Target, a LURP-one-related/scramblase family protein from Carnobacterium: MSIGDKVHIYDHNEEEILSIEEKKIGFSPKYNIYQKGEKIAAVKQIKNLVAPDYEIEKVNWKIKGDVEEEDYEIKAGFNEIASFKKKWFSYGDSYVLDIKEEKDALLTLGIVIAIWGLQLD

Starting nanobody, numbered sequentially along its chain: QVQLQESGGGLVQAGGSLRLSCAASEHISNVIAMGWFRQAPGKEREFVAAISGSGGSTYYADSVKGRFTISRDNAKRTQYLQMSSLKPEDTAVYYCAAFGVDIGRNRIPLNNYWGQGTQVTVSS

Backbone model:
């Protein structure tokens, strides 16, 4: 079951700053990430004999680690862009996305939301 | 700081109906999804229903599909679970949940908010 067909993220002035949209092409769903109406990236699931893998399109970033255990990084080559981890002290399933540079924050958030959408399919 | 509060639980005969409500104590600015989970004694918490933050998509566990309907009232920041054709197997504590994003600069918390639960008991 997918998380939904569209997710909109707003700043505290209630202006949309990001949207994430599922696009179904055949049997391989993909999530497009938009900022101010412009597609800035997409994420798709790559079927693998061992576990699903995830590919980011339009930018040369890679997902490393264990997406299914909710503990992974996003990297550009050997450089870390961000890490996604559970909070150790919170009740329930709470997570923190740590981003190295502020300019990458919205795209990284879009990628994380897209991964969740793909996992729920 | 954000707290979810369920209401509408209770005792009902098999075949009956209940409507659960879930209200947030304050605005959650970027809700990705809202939903309901339930936990019967001695069992793991299980997914019941979810609705996207926009309200455009709904999702149901197979065990409740066709009997339960999730909805939200955007003006009241409240979600509802309409339960019909209730069975004894639906007996559980029902938890409201919301999954939200707190936009920051270099650190973006992504939080599940949970209510305290409301008991639903379906007698045969």
């Amino acid at each position: 079951m997918s998380i939904g067909d569209k997710v909109h993220i707003y700043d505290h002035n209630e202006e949309e700053i990001l949207s994430i949209e599922e696009k179904k092409i055949g049997f391989s769903p993909k999530y497009n990430i938009y900022q101010k109406g412009e597609k800035i990236a997409a994420v798709k699931q790559i079927k693998n004999l061992v576990a699903p893998d995830y590919e980011i399109e339009k930018v040369n970033w890679k997902i490393k680690g264990d997406v299914e255990e909710e503990d992974y990084e996003i990297k550009a080559g050997f450089n870390e862009i961000a890490s996604f981890k559970k909070k150790w002290f919170s009740y329930g399933d709470s997570y923190v996305l740590d981003i190295k540079e502020e300019k990458d924050a919205l795209l990284t958030l879009g990628i994380v939301i897209a991964i969740w959408g793909l996992q729920l399919d | 700081q954000v707290q979810l509060q369920e209401s509408g639980g209770g005792l009902v005969q098999a075949g009956g109906s209940l409507r659960l409500s879930c209200a947030a104590s304050e605005h959650i600015s970027n809700v990705i999804a809202m939903g309901w989970f339930r936990q019967a004694p001695g069992k793991e918490r299980e997914f019941v229903a979810a609705i996207s933050g926009s309200g455009g998509s709904t999702y149901y566990a197979d065990s409740v599909k066709g009997r339960f309907t999730i909805s939200r009232d955007n003006a009241k920041r409240t979600q509802y679970l309409q339960m019909s054709s209730l069975k004894p197997e639906d007996t559980a504590v029902y938890y409201c949940a919301a999954f939200g994003v707190d936009i920051g600069r270099n650190r973006i918390p992504l939080n599940n908010y949970w209510g305290q639960g409301t008991q639903v008991t379906v007698s045969s």

All structures and effects on binding were computed rather than measured.

## Mutant 1: N106R

N106R, in CDR3, ranked worse than the starting design, which remained the template. Binder Asn106 had hydrogen-bonded to the backbone of target Ile99 and Lys100 and packed against Glu102. The mutant could not be placed reliably on the target, but arginine was plausibly too long to reproduce these close polar contacts.

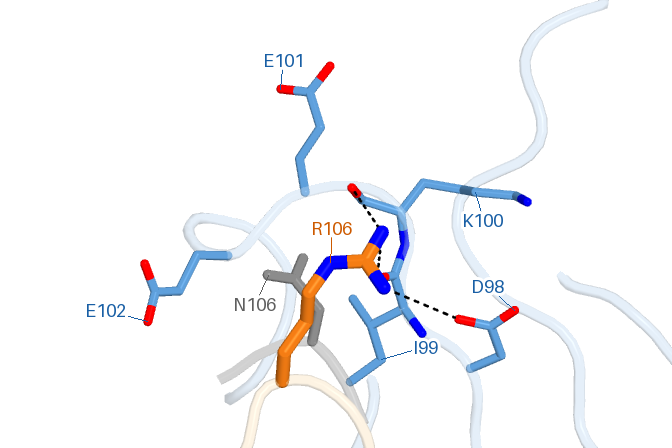
N106R, with the old side chain in gray, the new one in orange and target residues Asp98 to Glu102 in blue. These views use one predicted model apiece and draw its polar contacts as dashes; some don't hold up in repeat predictions, and the text doesn't count them.

## Mutant 2: N30F

The CDR1 substitution N30F was predicted to impair binding. In the template, Asn30 rested against target Ile9 and hydrogen-bonded to the backbone of Tyr10. The mutant's pose was uncertain, although a phenyl ring, while compatible with isoleucine, has no group that could replace the hydrogen bond.

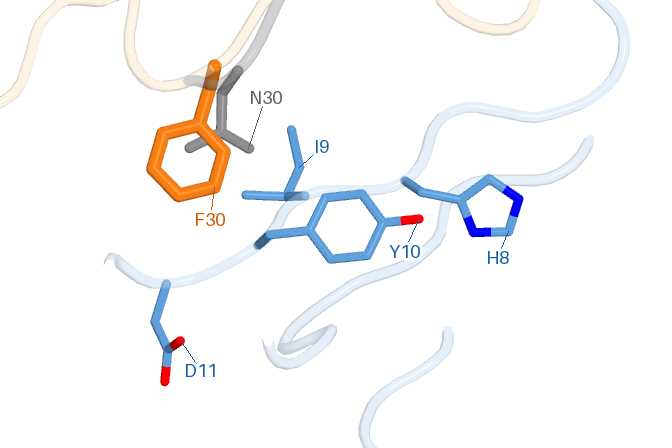
N30F overlaid on the template's pose, near target His8, Ile9, Tyr10 and Asp11.

## Mutant 3: N30D

With N30D at the same position, computed binding went down sharply, and no dependable pose emerged. Aspartate is nearly the same size as asparagine, so bulk was an unlikely cause. The site at target Ile9 and Tyr10 may have required the amide's hydrogen-bond donor, or tolerated a negative charge poorly.

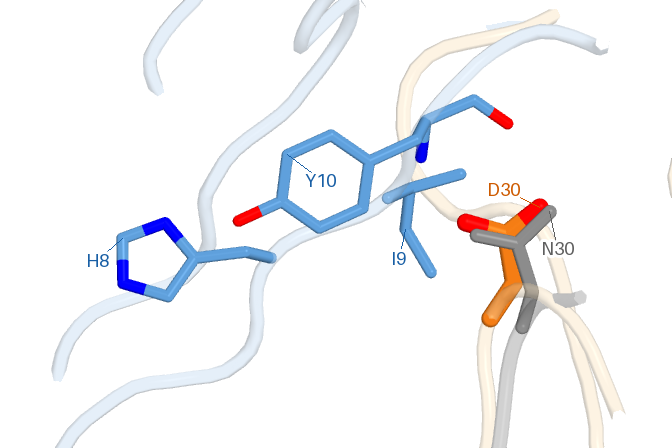
N30D overlaid on the template's pose, near target His8, Ile9 and Tyr10.

## Mutant 4: N106D

N106D scored far below the template and left the binding geometry unresolved. A carboxylate cannot donate hydrogen bonds to the backbone of target Ile99 and Lys100, and it may have been repelled by Glu102. Together with N106R, this suggested that a compact, neutral amide suited the site better than either charge.

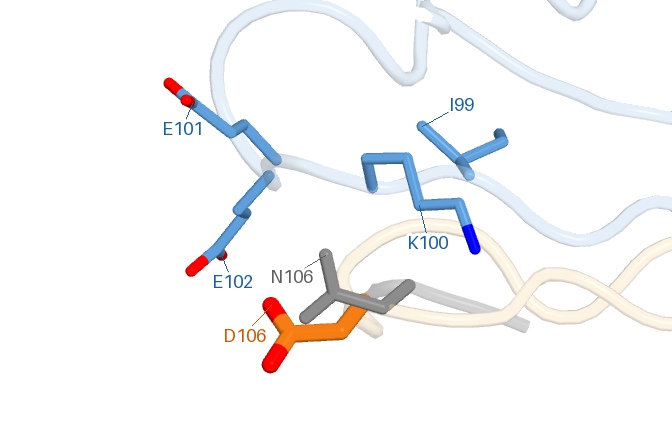
N106D beside target Ile99, Lys100, Glu101 and Glu102.

## Mutant 5: P109Y

P109Y, in CDR3, was predicted to improve binding and was carried into the template. Binder Pro109 had only grazed target Tyr95 and Val96, whereas tyrosine packed against Val96. Nearby, binder Ile103 moved from target Ile9 to Leu109, binder Ile108 gained contact with target Ala105, and binder Asn112 lost its hydrogen bond to the backbone of target Asp93. The benefit could have come from the direct contact or from this adjustment of the loop.

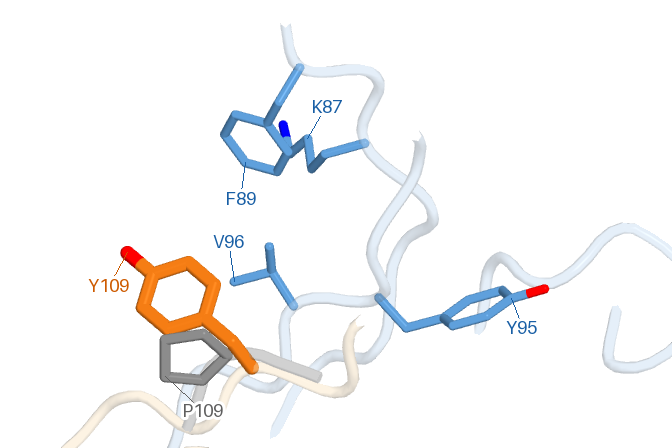
P109Y with target Lys87, Phe89, Tyr95 and Val96.

## Mutant 6: R105K

Computed binding was essentially unchanged by the CDR3 substitution R105K, and the template kept arginine. Both side chains lay against target Glu102, which suggested that either long, positively charged residue could serve beside this acidic group.

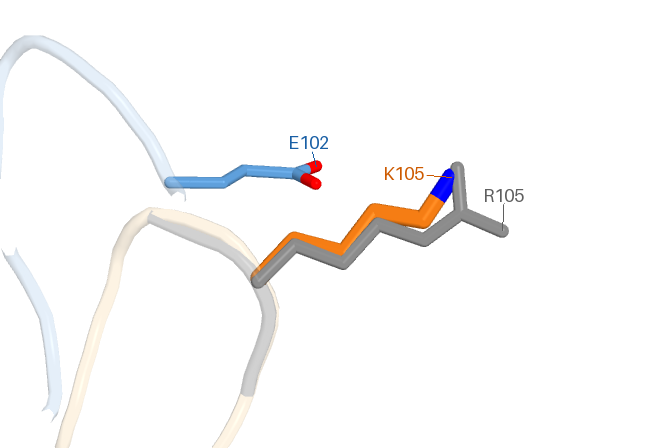
R105K next to target Glu102.

## Mutant 7: Y109E

Y109E ranked about level with the template and was not adopted. Glutamate gave up the tyrosine's packing against target Val96 and formed a salt bridge with Lys87. Binder Asn111 also hydrogen-bonded to that lysine, and binder Asn112 regained its bond to the backbone of target Asp93. The polar gains appeared to offset the lost packing, so an aromatic ring was not essential here.

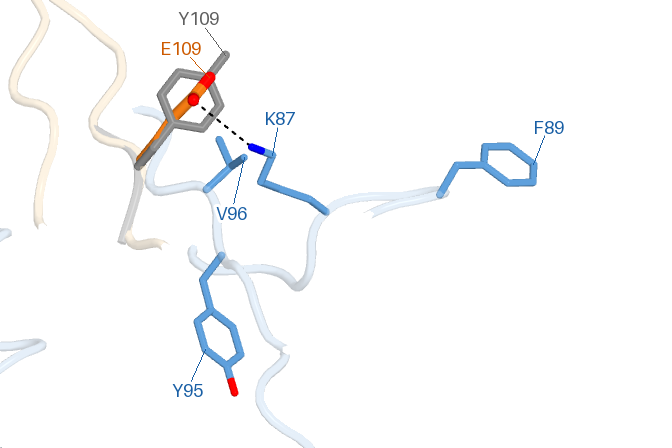
Y109E with target Lys87, Phe89, Tyr95 and Val96.

## Mutant 8: S52W and F99I

Together, S52W in CDR2 and F99I in CDR3 were predicted to boost binding, and both entered the template. Binder Ser52 had made no consistent contact. Tryptophan packed against target Asp5, Val7, Ile113, Trp116, Gly117 and Leu120 and hydrogen-bonded to Tyr31. At binder position 99, isoleucine kept the phenylalanine's contact with target Trp116 but not that with Tyr95.

The nanobody also shifted on the target. Its Ser54 gained a backbone hydrogen bond with target Lys6, its Tyr59 exchanged target Gly4 for Leu120, and its Ile103 reached target Leu106. Covering a largely hydrophobic patch with an indole ring was a plausible source of the gain, but this mutant did not separate the two substitutions.

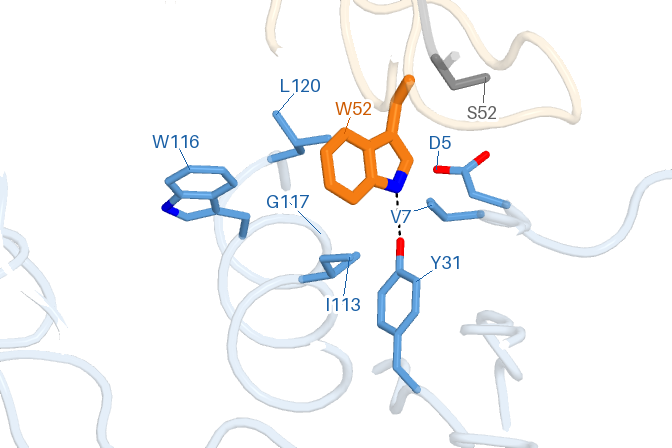
S52W, with the previous binder overlaid on the new pose, among target Asp5, Val7, Tyr31, Ile113, Trp116, Gly117 and Leu120.

## Mutant 9: Y109P

The reversion Y109P scored above the template and was retained. Proline again only brushed target Tyr95 and Val96, so its own contacts did not explain the result. Elsewhere, binder Ile32 gained packing against target Trp88, and binder Ala33 against target Trp116. Binder Trp52 switched from hydrogen bonding to packing with target Tyr31, while binder Ile103 lost target Leu106 and Leu109. The preference at binder position 109 thus depended on context, and proline's rigidity may have suited the shifted pose.

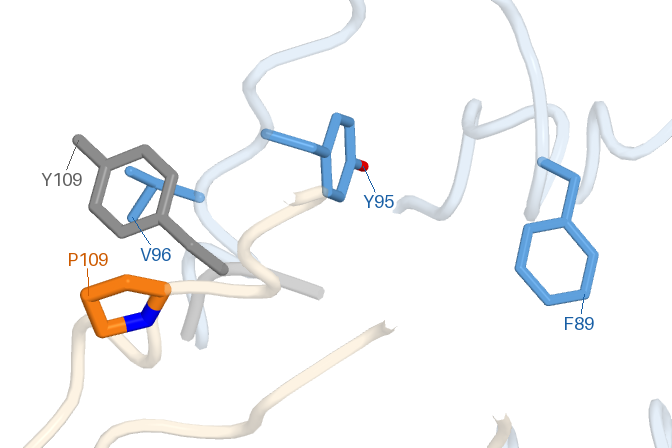
Y109P with target Phe89, Tyr95 and Val96.

## Mutant 10: N30L

N30L, in CDR1, was predicted to diminish binding greatly and yielded no trustworthy pose. Leucine resembles asparagine in size and could in principle pack against target Ile9, but its side chain cannot bond to the backbone of Tyr10. Phenylalanine, aspartate and leucine all lacked a side-chain hydrogen-bond donor, the simplest explanation for their shared decline.

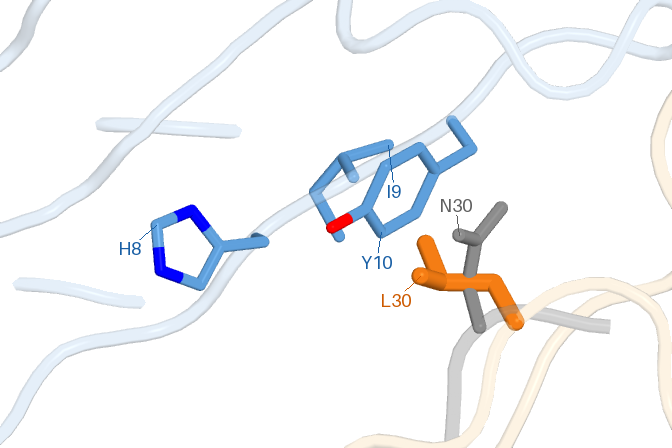
N30L overlaid on the template's pose, near target His8, Ile9 and Tyr10.

## Mutant 11: L110N

Computed binding went down steeply with L110N in CDR3. Binder Leu110 had packed against target Lys86, Trp88 and Tyr95 and paired with the backbone of Tyr95. Asparagine kept only the packing against Tyr95. Binder Arg105 also lost its packing against target Glu102, and binder Asn106 and Asn112 each lost a hydrogen bond, to target Ile99 and Lys86 respectively. A nonpolar side chain among these aromatic rings probably anchored the surrounding loop.

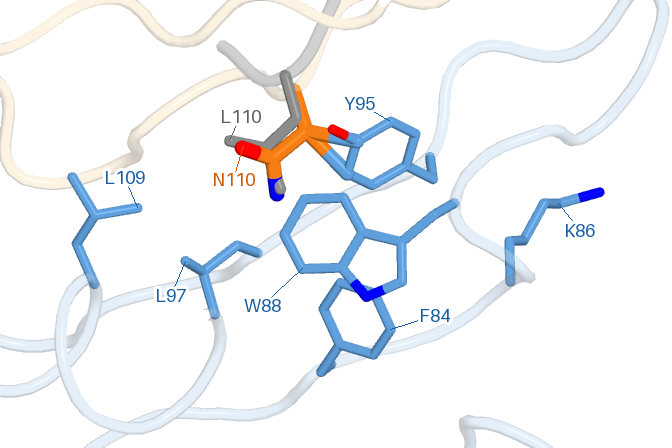
L110N among target Phe84, Lys86, Trp88, Tyr95, Leu97 and Leu109.

## Mutant 12: G55D

The CDR2 substitution G55D ranked far worse than the template. Glycine had made only marginal contact with target Asp5 and Lys6, as did aspartate, which also skimmed Gly4. Neighboring contacts were rearranged: target Trp88 lost binder Ile32 but gained Ala33 and Trp52, and binder Ala33 left target Trp116. These changes did not clearly account for so large a drop. Repulsion from target Asp5 or the loss of glycine's backbone freedom may have contributed.

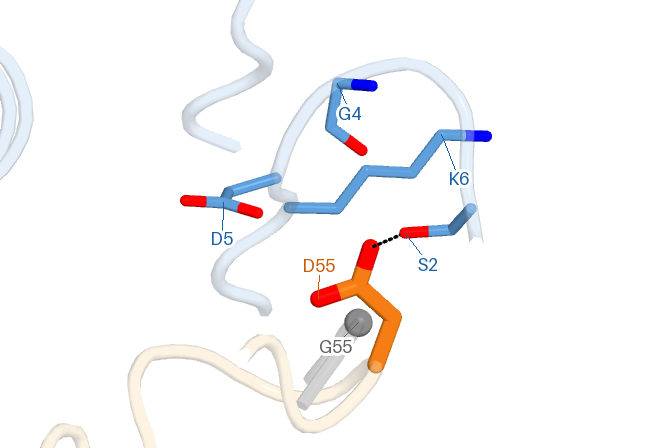
G55D near target Ser2, Gly4, Asp5 and Lys6.

## Mutant 13: M34Y and I99A

The combination of M34Y in CDR1 and I99A in CDR3 scored below the template. Tyrosine, like methionine, scarcely reached target Phe89, and alanine retained the isoleucine's partners, target Trp88, Phe89 and Trp116. Binder Leu110 gained target Phe84, but binder Ile32 lost target Trp88, and binder Asn112 lost its hydrogen bonds to target Lys86 and Trp88. Alanine may have filled the aromatic cluster less well, or tyrosine may have disturbed CDR1; neither was tested alone.

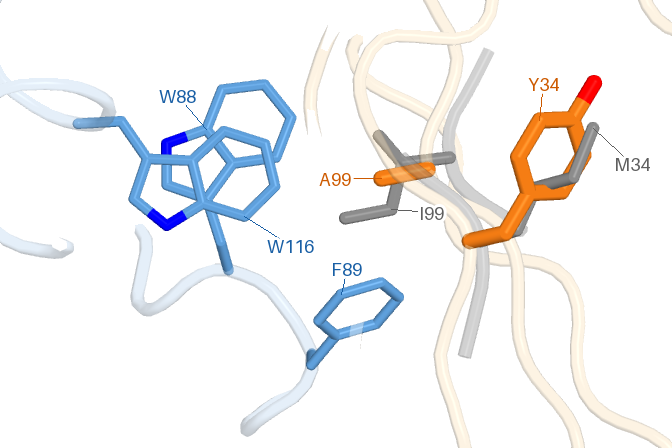
I99A and M34Y with target Trp88, Phe89 and Trp116.

## Mutant 14: S54R

S54R, in CDR2, was predicted to impair binding. Binder Ser54 had hydrogen-bonded to the backbone of target Lys6 through both its own backbone and its hydroxyl. Arginine lost both bonds and lay against target Tyr10, while binder Asn111 gained contact with target Ser94. The new packing apparently did not make up for the close pairing that a small polar residue allowed.

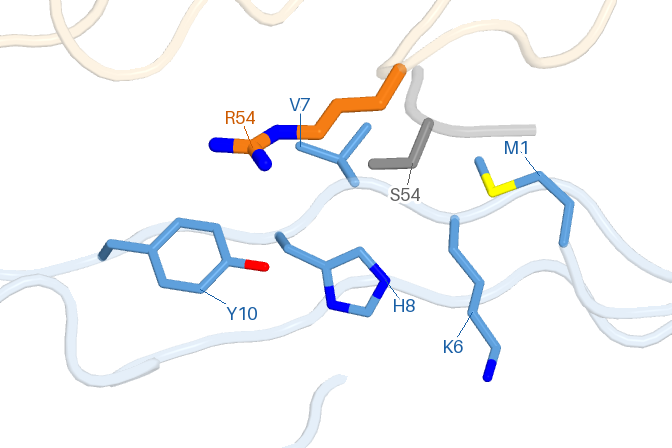
S54R near target Lys6, Val7, His8 and Tyr10.

## Mutant 15: W52I

With W52I, computed binding went down. Isoleucine still reached target Trp116 and Leu120 but not Asp5, Val7, Tyr31, Ile113 or Gly117, and the backbone of binder Ser57 lost its hydrogen bond to target Asp5. This single substitution showed that Trp52 contributed in its own right, probably because its broad ring spanned a surface that a smaller hydrophobic side chain could not.

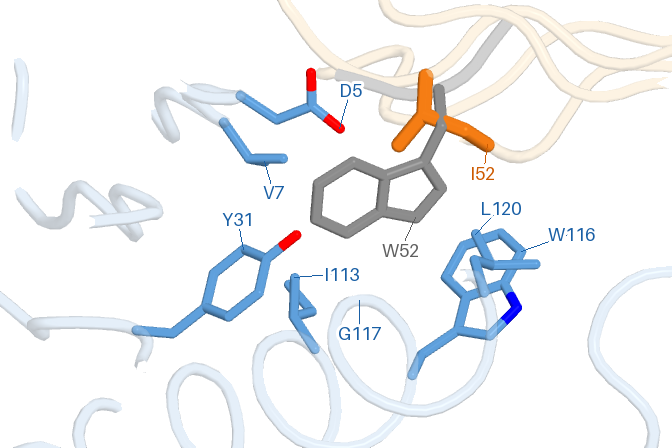
W52I among target Asp5, Val7, Tyr31, Ile113, Trp116, Gly117 and Leu120.

## Final design and target preferences

The best design was mutant 9, which differed from the starting nanobody only by S52W and F99I and ranked far better than it.

Final sequence: QVQLQESGGGLVQAGGSLRLSCAASEHISNVIAMGWFRQAPGKEREFVAAIWGSGGSTYYADSVKGRFTISRDNAKRTQYLQMSSLKPEDTAVYYCAAIGVDIGRNRIPLNNYWGQGTQVTVSS

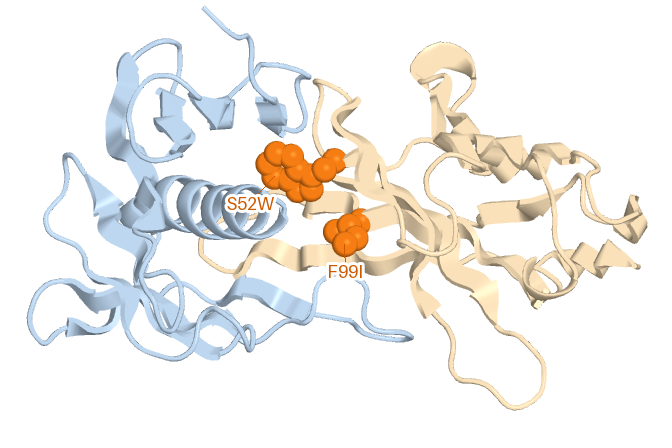
The final complex, with the target in pale blue, the binder in pale orange and the side chains that differ from the start as orange spheres.

The predictions favored a binder that covered the target's hydrophobic surface around Trp116. This called for a large aromatic residue at binder position 52, where tryptophan spanned target Val7, Tyr31 and the helix from Ile113 to Leu120, and for a nonpolar residue such as leucine at binder position 110, against target Trp88 and Tyr95. Binder Ile99 sat among target Trp88, Phe89 and Trp116, although its individual contribution was never isolated.

Around this core, the models favored short, neutral side chains that hydrogen-bonded to the target's backbone: binder Asn30, Ser54 and Asn106. Binder residues 106, 108 and 110 also paired backbone to backbone with target Ile99, Leu97 and Tyr95. Either arginine or lysine suited binder position 105, and proline was preferred to tyrosine at 109 once Trp52 and Ile99 were present. On the binder, the predictions argued against hydrophobic or acidic residues at 30, a smaller side chain at 52, arginine at 54, aspartate in place of Gly55, either charge at 106, asparagine at 110, and the pairing of M34Y with I99A.